# Side-chain swaps in an antibody Fv against cytochrome c

Target, cytochrome c: MLAIAVALSLGAGGRTPAAPSPRDRALLERGRMLVAYGSCNDCHTPGWRESDAFPAARWMTGTAIGFRGPWGTIYPTNVRLRFQQSTESDWLHEIATRAGHPPMKWTDLRALGLDDRRAIYRFIRSLGPAGAPAPRDVPPGREPATPYYDVNPQPAG

Starting Fv, numbered sequentially along each chain: VH: QVQLQESGPGLVKPSETLSVTCTVSGGSISSSDYAWGWIRQPPGKGLEWIGSIFGGVFTAYNPSLKSRVTISVDTSKNQFSLKLSSVTAADTAVYYCARRSLRTSTSDPYPIPRGFEHWGQGTLVTVSS VL: DIQMTQSPSTLSASVGDSVTITCRASQSVSSKLAWYQQKPGKAPKLLIYKASSLQSGVPSRFSGSGSGTEFTLTISSLQPDDFATYYCQQYFGFLLTFGQGTKLEIK

A model of the two together, with the target as the first chain:
Amino acid sequence: MLAIAVALSLGAGGRTPAAPSPRDRALLERGRMLVAYGSCNDCHTPGWRESDAFPAARWMTGTAIGFRGPWGTIYPTNVRLRFQQSTESDWLHEIATRAGHPPMKWTDLRALGLDDRRAIYRFIRSLGPAGAPAPRDVPPGREPATPYYDVNPQPAG
Amino acid sequence: QVQLQESGPGLVKPSETLSVTCTVSGGSISSSDYAWGWIRQPPGKGLEWIGSIFGGVFTAYNPSLKSRVTISVDTSKNQFSLKLSSVTAADTAVYYCARRSLRTSTSDPYPIPRGFEHWGQGTLVTVSS
Amino acid sequence: DIQMTQSPSTLSASVGDSVTITCRASQSVSSKLAWYQQKPGKAPKLLIYKASSLQSGVPSRFSGSGSGTEFTLTISSLQPDDFATYYCQQYFGFLLTFGQGTKLEIK
Repeated sequence: MLAIAVALSLGAGGRTPAAPSPRDRALLERGRMLVAYGSCNDCHTPGWRESDAFPAARWMTGTAIGFRGPWGTIYPTNVRLRFQQSTESDWLHEIATRAGHPPMKWTDLRALGLDDRRAIYRFIRSLGPAGAPAPRDVPPGREPATPYYDVNPQPAG
Repeated sequence: QVQLQESGPGLVKPSETLSVTCTVSGGSISSSDYAWGWIRQPPGKGLEWIGSIFGGVFTAYNPSLKSRVTISVDTSKNQFSLKLSSVTAADTAVYYCARRSLRTSTSDPYPIPRGFEHWGQGTLVTVSS
Repeated sequence: DIQMTQSPSTLSASVGDSVTITCRASQSVSSKLAWYQQKPGKAPKLLIYKASSLQSGVPSRFSGSGSGTEFTLTISSLQPDDFATYYCQQYFGFLLTFGQGTKLEIK
């Protein structure tokens, strides 16, 4: 648990966890906006194309529909499970260094300020673990066992 | 209900800073349900997105402009502003402010981003000696 | 960055015609695609968002389709009020891009 303790109430028979500070709530809301406006759910949240609005509790568990291009077939990861296994520092480093492949826009994440990058991690971490790991990526030249979108780059015009 | 009104200088000299302000009425600029953008259009040409500020909290800028552009907010006046430094004649354009809202349903309170559904009237800024 | 290319650049049609304007993205934008109408001297007006969702107050003769990299705006049974310039715009991620526009002219 990351929050600084805030005194809420005295005298209750069972104690509740301390409420997040106003700063912590603002950071989580900032993270929620970044995930929503960053289009993260389009790929990382199952069923998003069929229904484009879910409670945040269902967000970011990855999907078993691949994205096939010259690099093989890649899968949107279950970020909620990944963030159980990695730290905020790991996330900041990944944003700074990862090349990746379309449609994942690592360069958009690098355009964000440091507090924004932290906010994304904190928000997704606050959702807790859910779902199963996404399928493993498939190398070029092998046929995926799952449905996939063809995402070969298109000329501008 | 929501209305956006741009105000700006009309004329700016080359190398100076262009500044345009959008005044918002009928809604709060700091609500996390909205993003606020600046879009410009040179006379006779197409639309160019300059940048956005999301819920008064964070910004994103067009990479071709980001070294010269700043978007800021004044919550007490319910305004957001654009500053574009070191202007040239190429920066002559109609400058629009606009709002993107998120669709919310009664069964799913978490919003989905949309395009810009509310626009100001635009204000022409000319860069000339 | 993601480039958006519209075709055609100019389209001539008559009242009552049906027309289709296309928009191609240089890489997938999922379904995060909007269409706008703009008349001379006026701000753009949102017609379609999420590729195919009709904005409130927009006539049903406007429709959008597509996903990924290829999108279309169809206007059936053109009215005099529909002769304008049309822009697509991707909003996948934080960095937004407009297409160059398609001018729809009366024949």

All structures and binding changes described here were predicted computationally, not observed.

## VH S32→R + VH R103→Y + VL F92→M

In this variant, the predicted interaction with the target was roughly preserved. VH R32, in CDR-H1, added a backbone hydrogen bond to target Y37 but brought positive charge near target R32. VH Y103 gave up a salt bridge to target D52. VL M92 kept its backbone bond to target K105 but no longer packed against it. Gains and losses may have cancelled, and the starting design remained the running best.

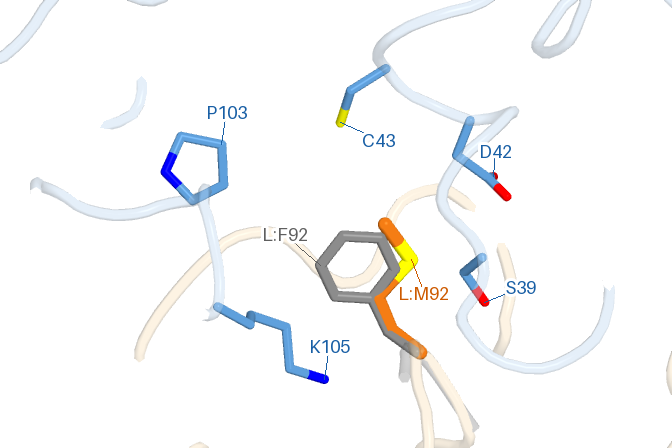
VL F92→M near target S39, D42 and K105, with the old side chain gray, the new one orange and target residues blue. These views use one predicted model apiece and draw its polar contacts as dashes; the description keeps to bonds found in a majority of the models.

## VH D33→Y + VH P109→V + VH P113→I

Binding-wise, this variant was predicted to be improved, and it became the running best. The contacts did not explain why. VH 33 only grazed target Y37 before and after, and VH 109 had no stable partner. VH I113 exchanged packing on target Y37 for glancing contacts with A36, Y37 and D52. Removing two prolines may have let CDR-H3 settle differently.

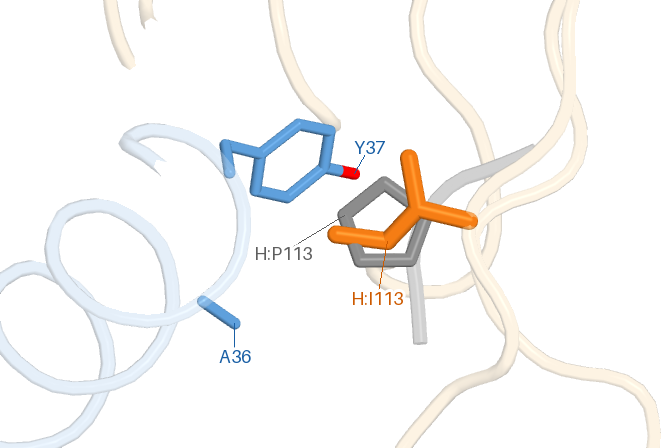
VH P113→I beside target A36 and Y37.

## VH G55→P + VH R103→L + VL G93→T

The predicted call was much worse, and the swaps were dropped. VL T93, in CDR-L3, packed against target D108 but lost the glycine's backbone hydrogen bond to S39. VH P55 lost a faint contact with target M33, while VH L103 removed a positive charge near target R32. The binder shifted, and VH S32 and VH F58 left target M33. Either glycine may have allowed a backbone shape that its replacement resisted.

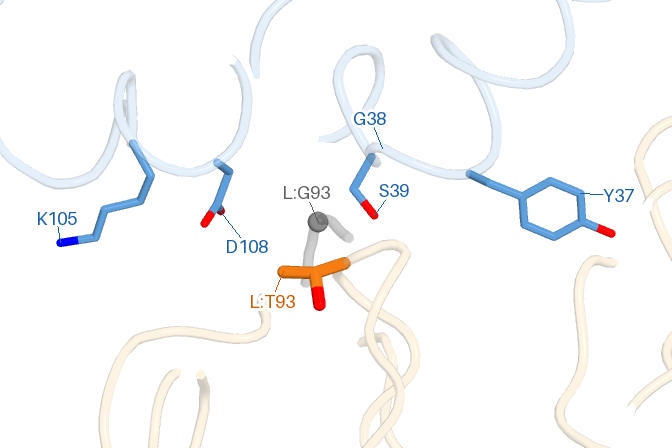
VL G93→T near target S39, K105 and D108.

## VH F58→L + VH L102→F + VL S31→Y

Against the target, this variant was predicted to perform worse than the running best, which was retained. The smaller VH L58, in CDR-H2, kept target R30, M33 and L34 but no longer reached D116. VH V57 also lost target R30. These losses may have outweighed new packing by VH F102 on target A36 and by VL Y31 on target D42 and R49.

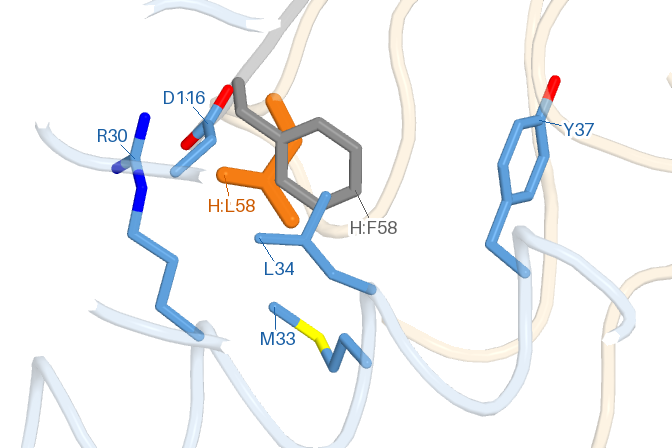
VH F58→L among target R30, M33, L34 and D116.

## VH Y110→P + VH I113→P + VL F94→L

In this variant, the binder's modelled hold on the target was weaker, so nothing was carried forward. VL F94 had filled a largely hydrophobic site between target helices. Leucine kept target Y37, G38 and L112 but lost L34 and D108, suggesting that it was too small. VH P110 traded target P55 for W48, D52 and A53, VH P113 made no lasting contact, and the binder shifted.

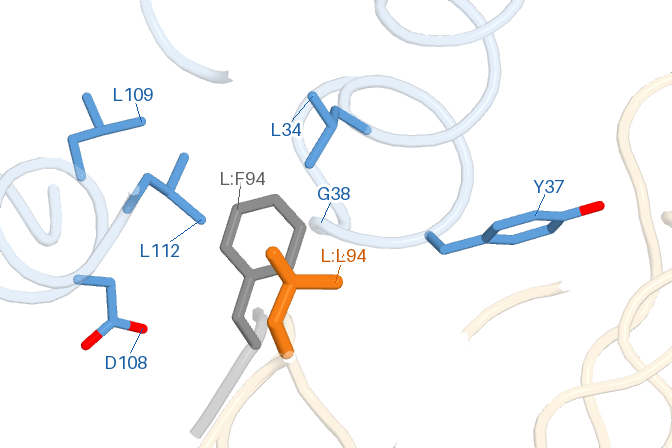
VL F94→L among target L34, Y37, D108 and L112.

## VH Y33→T + VH Y34→W + VH L102→R

The predicted interaction with the target was about preserved, and the running best stood. A backbone hydrogen bond to target Y37 moved from VH 34 to VH T33, leaving VH W34 only brushing the surface. VH R102 lost the leucine's packing on target Y37, while VH F54 gained M33. The relocated bond and new packing may have offset the losses.

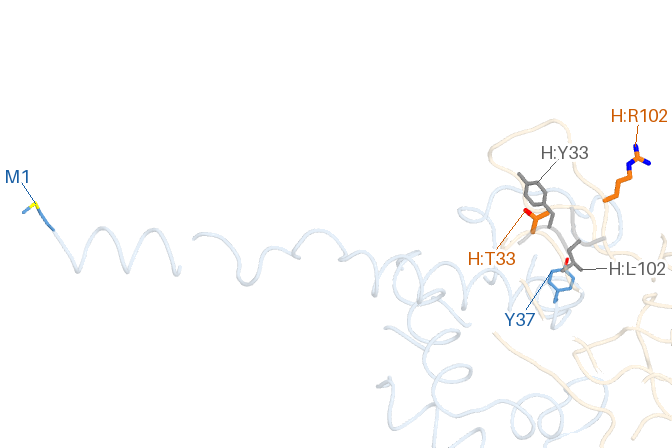
VH Y33→T and VH L102→R, with target M1 and Y37.

## VH P111→F + VL S30→I + VL S31→Y

Predicted binding was improved, making this design the running best. In CDR-H3, VH P111 had only skimmed target W48 and D52. Phenylalanine packed against target A36, Y37, W48 and W59, a nonpolar patch suited to a ring, and formed a backbone-to-backbone hydrogen bond with D52.

In CDR-L1, VL I30 lost the serine's hydrogen bond to target D42 but packed on D42 and C43. VL Y31 supplied a replacement bond and packed on target D42 and R49. Since VL S31→Y had also appeared in a weaker design, it could not be credited alone.

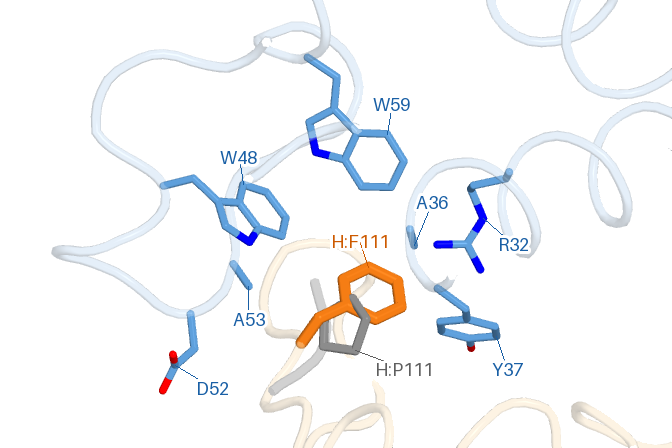
VH P111→F among target A36, Y37, W48, D52 and W59.

## VH F54→V + VL F94→W + VL L95→F

The predicted call was better, and all three swaps joined the running best. VL W94 gave up packing on target Y37 and a backbone bond to D108, but added packing on D108, L109 and I120 and a hydrogen bond to the L34 backbone. Its larger ring, with an NH donor, plausibly suited this site.

VL F95 kept its packing on target D108 and A111 but lost a backbone bond to D108. VH V54 touched target M33 as well as Y37, and VH R100 gained a hydrogen bond to target Y37.

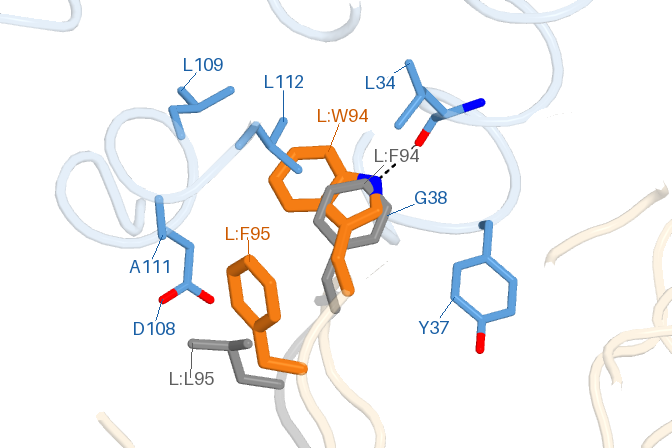
VL F94→W and VL L95→F near target L34, D108, L109, A111 and L112.

## VH V57→E + VH V109→Y + VL F92→K

This variant was predicted to perform far worse than the running best and was discarded. VH E57 lost the valine's packing on target R30 and M33, forming no salt bridge in return. VH Y109 lost packing on target F54 and P55 and a backbone bond to F54. VL K92 hydrogen-bonded to the target P103 backbone but lost packing on S39, P103 and K105. Charged side chains apparently substituted poorly for nonpolar ones here.

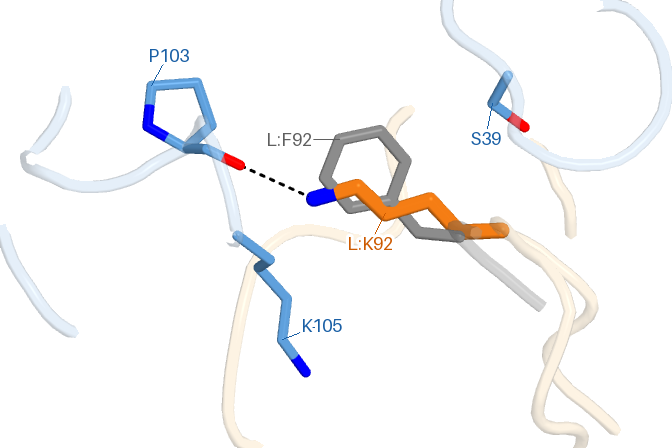
VL F92→K beside target S39, P103 and K105.

## VH V57→F + VH R103→N + VL Y31→F

The binder's computed hold was weaker, and the running best was kept. VH F57 retained target R30 but lost M33, and neighboring VH F58 lost both, possibly through crowding. VL F31, lacking the hydroxyl, lost the hydrogen bond and packing with target D42, keeping only R49. VH N103 removed the like charge near target R32 but made no stable contact.

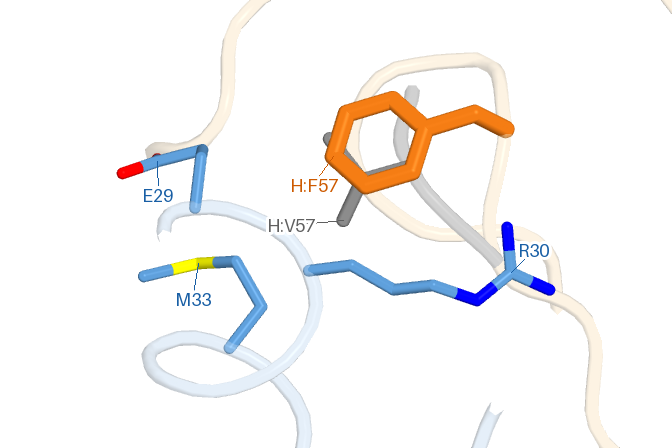
VH V57→F near target E29, R30 and M33.

## VL I30→L + VL F92→M + VL F95→T

The predicted interaction was weakened, and the swaps were set aside. VL L30 kept target D42 but lost R49. VL M92 retained only target S39, losing P103 and K105. The small, polar VL T95 no longer reached target D108 or A111. VL F92→M had appeared earlier in a design with little net change, so the cost may have been cumulative.

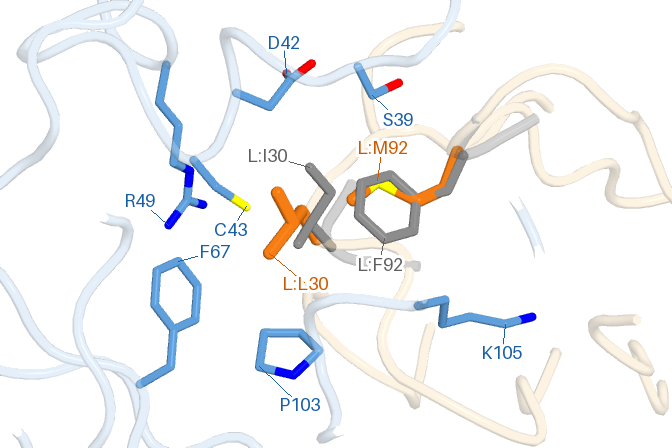
VL F92→M and VL I30→L near target S39, D42, R49, P103 and K105.

## VH V57→G + VL F92→K + VL W94→I

Predicted binding was severely impaired, leaving the running best in place. No reliable binding arrangement emerged, so new contacts could not be assigned. The swaps removed the valine from target R30 and M33, the phenylalanine from beside K105 and the tryptophan from the L34 site. Losing three nonpolar anchors together was a plausible cause.

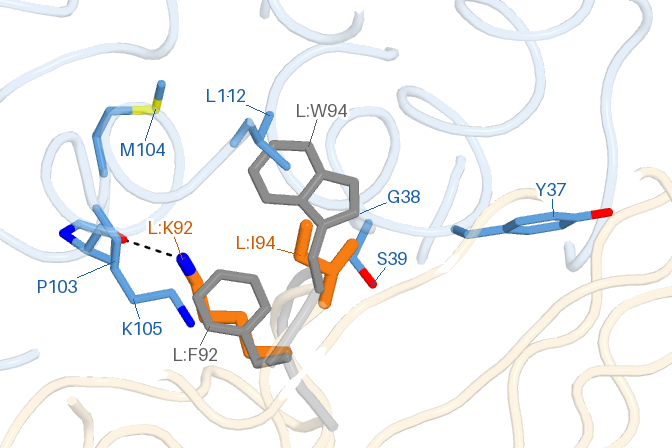
VL W94→I and VL F92→K, with target Y37, S39, P103, K105 and L112.

## VH G55→R + VL Y31→I + VL K50→I

The predicted call was much worse, and none of the swaps was kept. VL I31 lost target D42 and R49, and VL I50, in CDR-L2, lost the salt bridge to target D52. Isoleucine could offer neither aspartate a polar partner, which probably mattered. VH R55 packed on target M33, but VH V54 lost that contact.

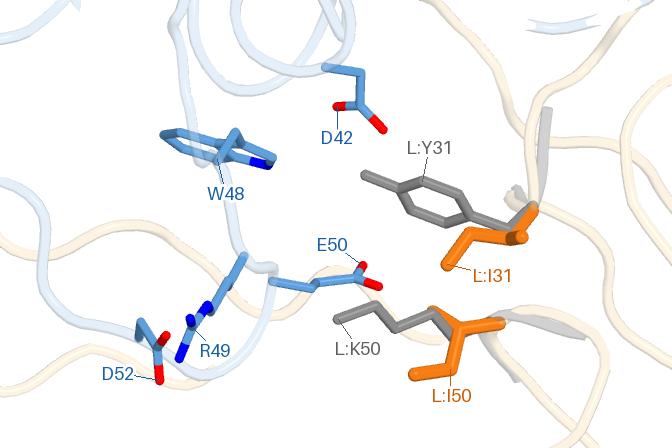
VL Y31→I and VL K50→I near target D42, R49 and D52.

## VH F111→H + VH I113→P + VL W94→I

This variant was predicted to perform worse than the running best and was not adopted. The more polar VH H111 lost packing on target R32, M33, A36 and W59 and the backbone bond to D52. VH P113 left target Y37, and VH V109 lost its backbone bond to target F54. VL I94 touched only target Y37, G38 and L112, again suggesting that an aliphatic side chain underfilled this site.

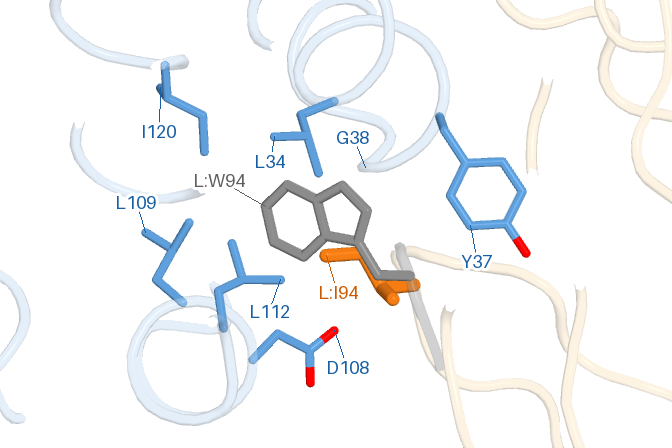
VL W94→I among target L34, Y37, G38, L109, L112 and I120.

## Final design and target preferences

The best design carried VH D33→Y + F54→V + P109→V + P111→F + P113→I and VL S30→I + S31→Y + F94→W + L95→F. It was predicted to bind far better than the start, with a confidently modelled interface.

Final sequence: VH: QVQLQESGPGLVKPSETLSVTCTVSGGSISSSYYAWGWIRQPPGKGLEWIGSIVGGVFTAYNPSLKSRVTISVDTSKNQFSLKLSSVTAADTAVYYCARRSLRTSTSDVYFIIRGFEHWGQGTLVTVSS VL: DIQMTQSPSTLSASVGDSVTITCRASQSVIYKLAWYQQKPGKAPKLLIYKASSLQSGVPSRFSGSGSGTEFTLTISSLQPDDFATYYCQQYFGWFLTFGQGTKLEIK

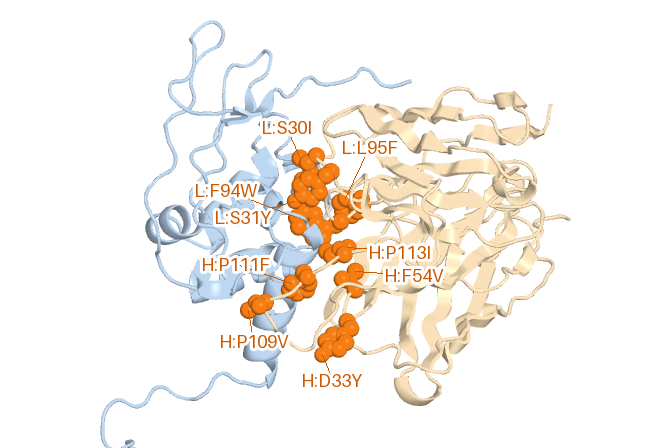
The final complex, with the target pale blue, the binder pale orange and side chains that differ from the start as orange spheres.

Because swaps came in groups, single-position preferences remained inferences. The predictions favored aromatic anchors: tryptophan at VL 94 among target L34, L109, L112 and I120, and phenylalanine at VH 111 against target M33, A36 and W59. They also favored phenylalanine at VL 92 beside target K105, at VL 95 on target D108 and A111, and at VH 58 on target M33 and L34.

Compact nonpolar side chains suited VH 54, 57 and 113 along target R30 to Y37, and VH 109 beside target F54 and P55. Target D42 was best served by VL Y31 and VL K32, with VL I30 packing alongside, and target D52 by VL K50.

The predictions disfavored designs that shrank VL 94, put charge at VH 57 or VL 92, restored proline at VH 113, replaced the glycines at VH 55 or VL 93, or stripped the polar partners from target D42 and D52.